# Mutations in an antibody Fv directed at a DUF2190 domain-containing protein

Target, a DUF2190 domain-containing protein: MSVSYEGIGQWAATFACGGVREGQVVKVSANGTVSGCEEGDRFCGMALAVSRDGTACTVALGGMVTAAYSGGTEPAAGWINLAADGNGGVAVVSAGGRSCLAVDVDSAARTVTFVL

Starting Fv, with heavy (HC) and light (LC) chains each numbered sequentially: VH: QVQLQQSGTELKKPGASVKISCKATGYTFKHYLIEWIKQRPGHGLEWIGEILPDDGDTNYNENFKGKATFTANTSSNTVYMQLSSLTSEDSAVYYCARTRPTTYDAYWGQGTLVTVSA VL: DIVMTQSQKFMSTSVGDRVSVTCKASQNIGNALAWYQEKPGQSPKTLIYSASNRHSGVPDRFTGSASGTDFTLTITNVQSEDLAEYFCQQHYNLPHTFGGGTKLEIK

All structures and binding outcomes described here were predicted by computation, and none was measured.

## Leucine in place of HC Phe29 and tyrosine in place of HC Asn59

With both mutations engineered into the Fv, the target was predicted to find it a looser partner. HC position 29 only grazed target Glu39 with either residue. HC Asn59 had hydrogen-bonded to the backbone of target Ser94, whereas tyrosine packed against target Ala95. LC His96 gained a hydrogen bond to Ser94, but HC Glu50 and HC Asp57 lost theirs to target Ser94 and Gly96, respectively. Disruption of this polar network was a plausible cause, although neither mutation was tested alone.

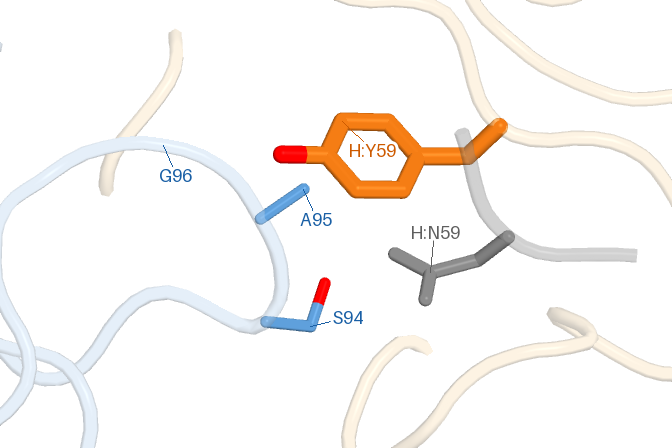
Tyrosine (orange) in place of HC Asn59 (gray), with target Ser94, Ala95 and Gly96 (blue). Dashes in these pictures mark polar contacts in a single prediction; the discussion ignores those that don't recur across predictions.

## Serine in place of HC Thr102

Given this CDR-H3 mutation, the model expected diminished binding. Serine kept the hydrogen bond to target Glu39 and the backbone pairing with target Gly72, but lost threonine's packing against Glu39 and target Ala91. The extra methyl group of threonine therefore appeared to fill useful space.

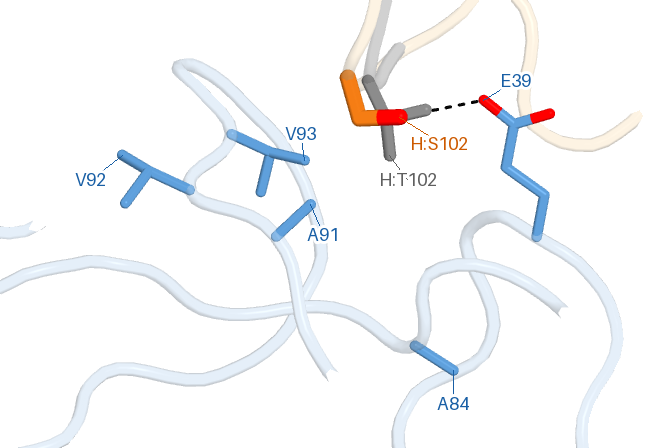
Serine in place of HC Thr102, with target Glu39, Ala84, Ala91, Val92 and Val93.

## Serine in place of HC Asp57

For predicted binding, this CDR-H2 mutation was detrimental. Aspartate had hydrogen-bonded to the backbone of target Gly96, while serine merely brushed that residue and Ala95, probably because it was too short to reach.

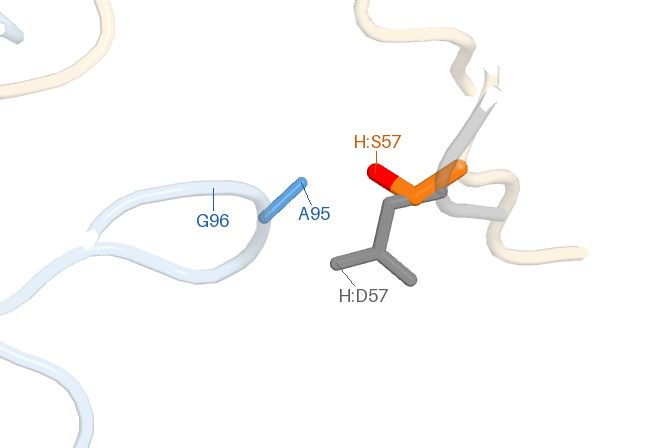
Serine in place of HC Asp57, with target Ala95 and Gly96.

## Serine in place of HC Ala106

With serine at this CDR-H3 position, the Fv was modelled as a tighter partner, and the variant became the parent. Neither residue made steady contact with the target, but LC His91 now packed on target Gly72 and hydrogen-bonded to target Thr73. The benefit may have been indirect, arising from a small adjustment of the binder's loops.

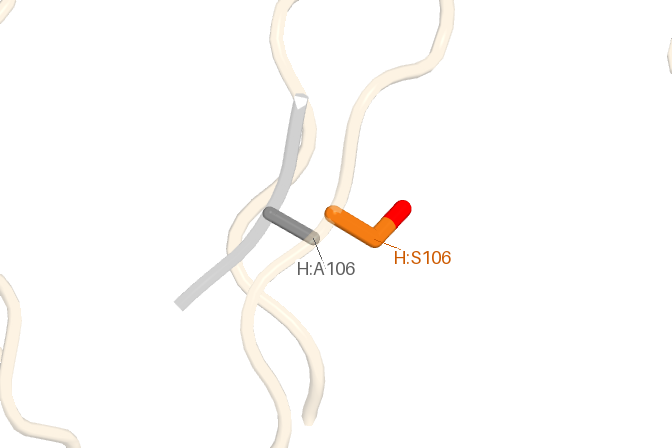
Serine in place of HC Ala106, with no target residue near enough to be drawn.

## Arginine in place of HC Phe29

Given arginine at this CDR-H1 position, binding was expected to improve, and the mutation was carried forward. Phenylalanine had scarcely reached target Glu39, whereas arginine formed a salt bridge with it. A long, positive side chain apparently suited this acidic loop better than an aromatic ring.

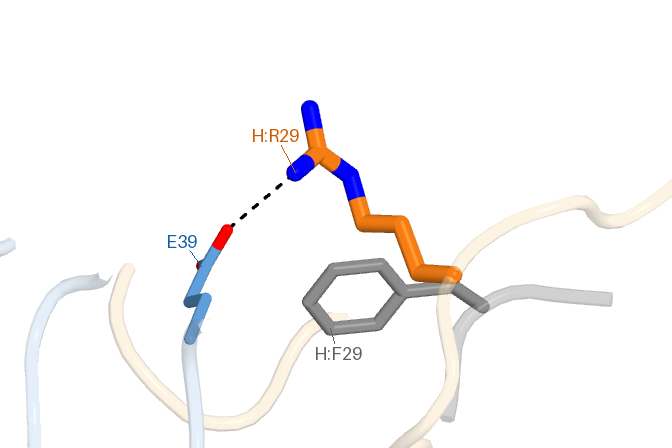
Arginine in place of HC Phe29, with target Glu39.

## Arginine in place of HC Lys30

This CDR-H1 mutation was essentially neutral for predicted binding, and the parent was retained. Both residues formed a salt bridge with target Asp41 and lay near the like charge of target Lys27. Exchanging one cation for another preserved attraction and repulsion alike.

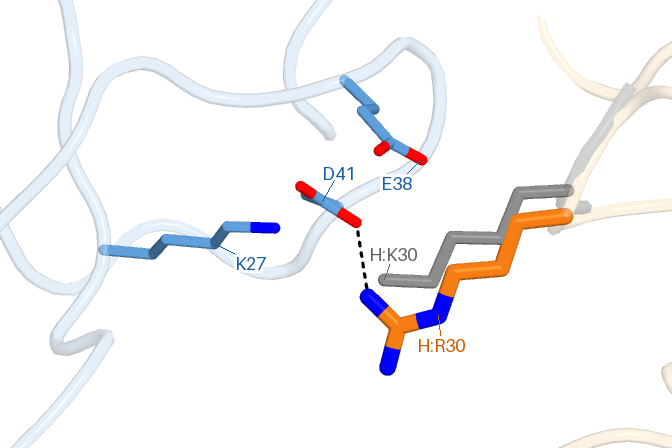
Arginine in place of HC Lys30, with target Lys27, Glu38 and Asp41.

## Asparagine in place of HC Leu52

Once this mutation was introduced into CDR-H2, the target was predicted to find the Fv a far looser partner. Leucine had packed against target Ala95, but asparagine made only glancing contact with Ala95 and Gly96. A polar amide was presumably a poor substitute for a hydrophobic surface against the alanine methyl group.

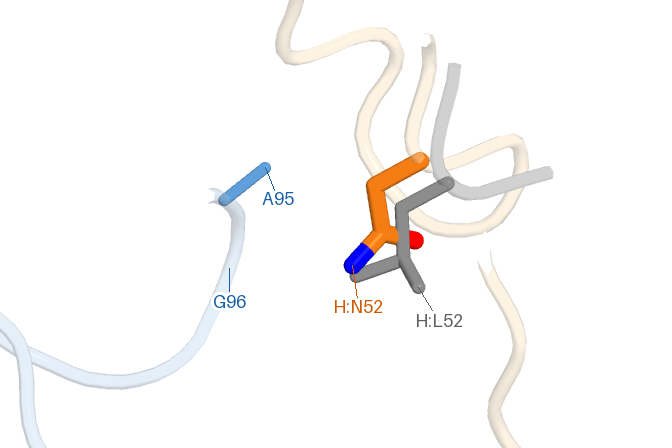
Asparagine in place of HC Leu52, with target Ala95 and Gly96.

## Aspartate in place of HC Glu50

Given this CDR-H2 mutation, the model expected greatly diminished binding. The hydrogen bond from glutamate to target Ser94 disappeared, leaving aspartate at the fringe of Ser94 and Ala95. Because the charge was conserved while the side chain lost a methylene group, reach seemed to be the limiting property.

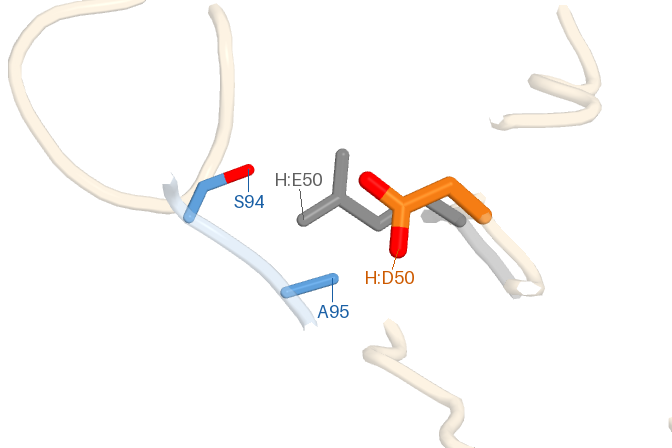
Aspartate in place of HC Glu50, with target Ser94 and Ala95.

## Tyrosine in place of HC His31 and histidine in place of HC Leu52

Together, these mutations were severely detrimental to predicted binding. In the parent, HC His31 of CDR-H1 packed on target Gly40 and hydrogen-bonded to target Asp41, while HC Leu52 packed on target Ala95. The variant could not be placed reliably on the target, so its contacts offered no explanation. The earlier asparagine result cast suspicion on position 52, but the two effects could not be separated.

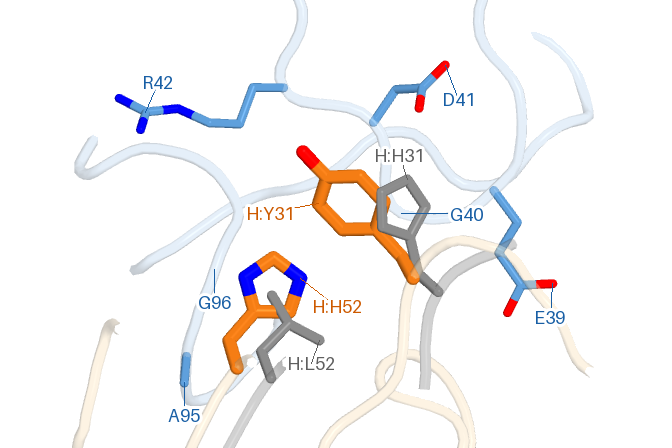
Tyrosine in place of HC His31 and histidine in place of HC Leu52, with target Glu39, Gly40, Asp41, Arg42, Ala95 and Gly96.

## Glutamine in place of HC Leu33 and serine in place of HC Thr103

With this pair in CDR-H1 and CDR-H3, the Fv was modelled as a much looser partner. Both positions were peripheral: HC Leu33 had skimmed target Ser94 and Ala95, and glutamine only Ser94, while the faint contact at HC position 103 moved from target Gly71 and Gly72 to Glu39.

Elsewhere, HC Lys30 lost its salt bridge to target Asp41, and target Gly72 lost its backbone pairing with HC Thr102 and its packing with LC His91. HC Pro101 gained packing on target Glu39, the HC Thr102 backbone bonded to that glutamate, and LC Ala32 packed on Gly72. This suggested an unfavorable shift in the binding pose, attributable to neither mutation individually.

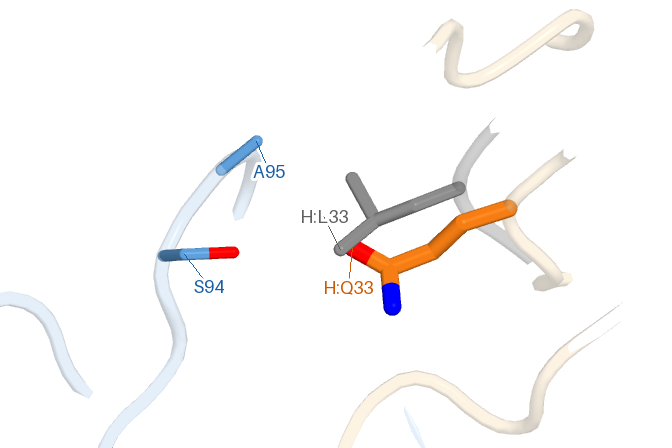
Glutamine in place of HC Leu33, with target Ser94 and Ala95.

## Proline in place of LC Ser50

Given proline in CDR-L2, binding was expected to diminish. It packed on target Gly72, which serine had only grazed. LC Tyr49 also packed there, and HC Tyr104 gained a hydrogen bond to the target Ser94 backbone. However, LC His91 lost its hold on target Gly72 and Thr73, and LC Tyr92 its packing on Thr73. The new contacts seemingly did not compensate for those surrendered by CDR-L3.

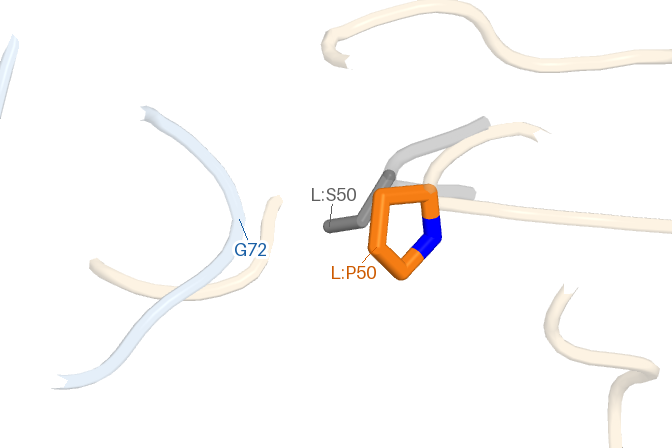
Proline in place of LC Ser50, with target Gly72.

## Isoleucine in place of HC Asn59

For predicted binding, this CDR-H2 mutation was highly detrimental. Isoleucine, whose side chain cannot hydrogen-bond, lost asparagine's link to the target Ser94 backbone and made only marginal contact with Ser94 and Ala95. LC Tyr92 also ceased to pack on target Thr73. The earlier tyrosine variant had lost the same bond, consistent with a need for a compact polar amide here.

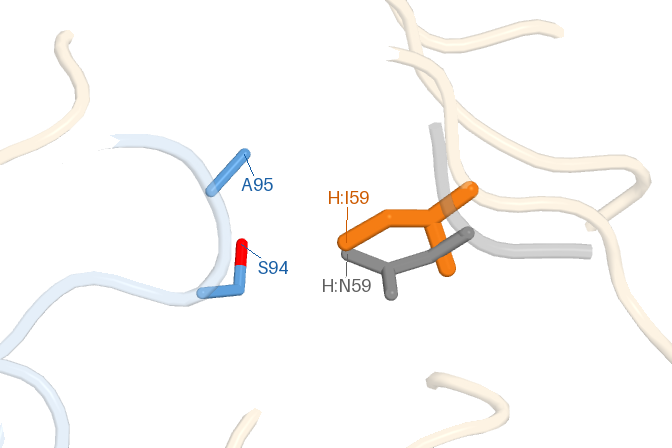
Isoleucine in place of HC Asn59, with target Ser94 and Ala95.

## Isoleucine in place of HC Pro101 and phenylalanine in place of LC His96

With both mutations in place, the target was predicted to find the Fv a tighter partner, and this variant became the parent. In CDR-H3, proline had lain at the edge of target Val92 and Val93, whereas isoleucine packed against Val93. In CDR-L3, phenylalanine packed on target Ser94, which histidine had only brushed. The LC His91 backbone also gained a hydrogen bond to target Thr73. The larger nonpolar side chains probably filled gaps around the target loop, although their separate contributions were unknown.

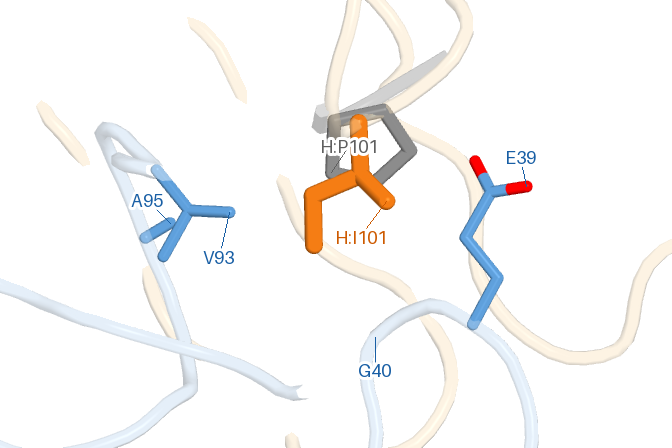
Isoleucine in place of HC Pro101, with target Glu39, Gly40, Val93 and Ala95.

## Serine in place of HC Glu50

Given this mutation, the model expected sharply diminished binding. Serine lost glutamate's hydrogen bond to target Ser94 and made no steady target contact. HC Asp57 and HC Asn59 lost their bonds to the target backbone, and LC His91 its packing on target Gly72. New packing of HC His31 on target Asp41 and HC Leu33 on target Ala95, with an LC His91 backbone bond to Ser94, apparently fell short of compensating. As with aspartate, a shorter side chain seemed unable to span the gap.

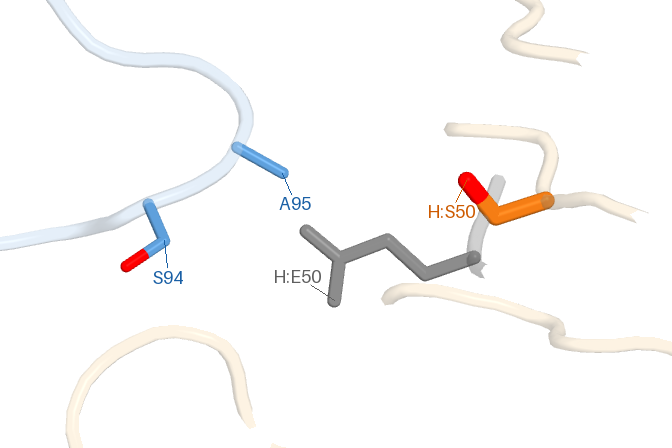
Serine in place of HC Glu50, with target Ser94 and Ala95.

## The resulting design and the preferences of the target

The best design carried arginine in place of HC Phe29, isoleucine in place of HC Pro101, serine in place of HC Ala106 and phenylalanine in place of LC His96. Its interface was modelled with confidence, and its predicted binding was far better than that of the starting Fv.

Final sequence: VH: QVQLQQSGTELKKPGASVKISCKATGYTRKHYLIEWIKQRPGHGLEWIGEILPDDGDTNYNENFKGKATFTANTSSNTVYMQLSSLTSEDSAVYYCARTRITTYDSYWGQGTLVTVSA VL: DIVMTQSQKFMSTSVGDRVSVTCKASQNIGNALAWYQEKPGQSPKTLIYSASNRHSGVPDRFTGSASGTDFTLTITNVQSEDLAEYFCQQHYNLPFTFGGGTKLEIK

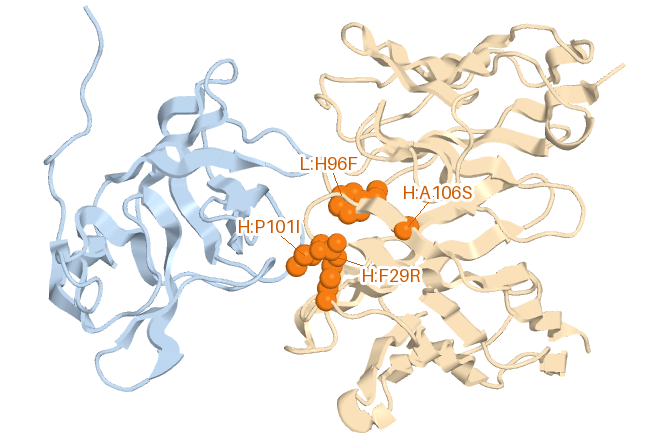
The final complex, with the target in pale blue, the binder in pale orange and the side chains that differ from the start as orange spheres.

The predictions favored a binder that engaged three target loops. At the acidic Glu39–Asp41 loop, they favored positive charge, from HC Arg29, HC Arg100 and either lysine or arginine at HC position 30, alongside the hydrogen-bonding HC His31. Along Val93–Gly96, they favored polar side chains of sufficient reach at HC Glu50, Asp57 and Asn59, with nonpolar packing from HC Leu52 and the jointly introduced HC Ile101 and LC Phe96. At Gly72 and Thr73, they favored packing by LC His91 and Tyr92, possibly assisted from a distance by HC Ser106. HC Thr102 linked Gly72 to Glu39 and Ala91, and needed both its polar contacts and its methyl group.

The predictions disfavored shortening HC Glu50, Asp57 or Thr102, placing a polar residue at HC position 52 or a hydrophobic one at HC position 59, and gaining peripheral contacts at the expense of the CDR-L3 grip on target Gly72 and Thr73.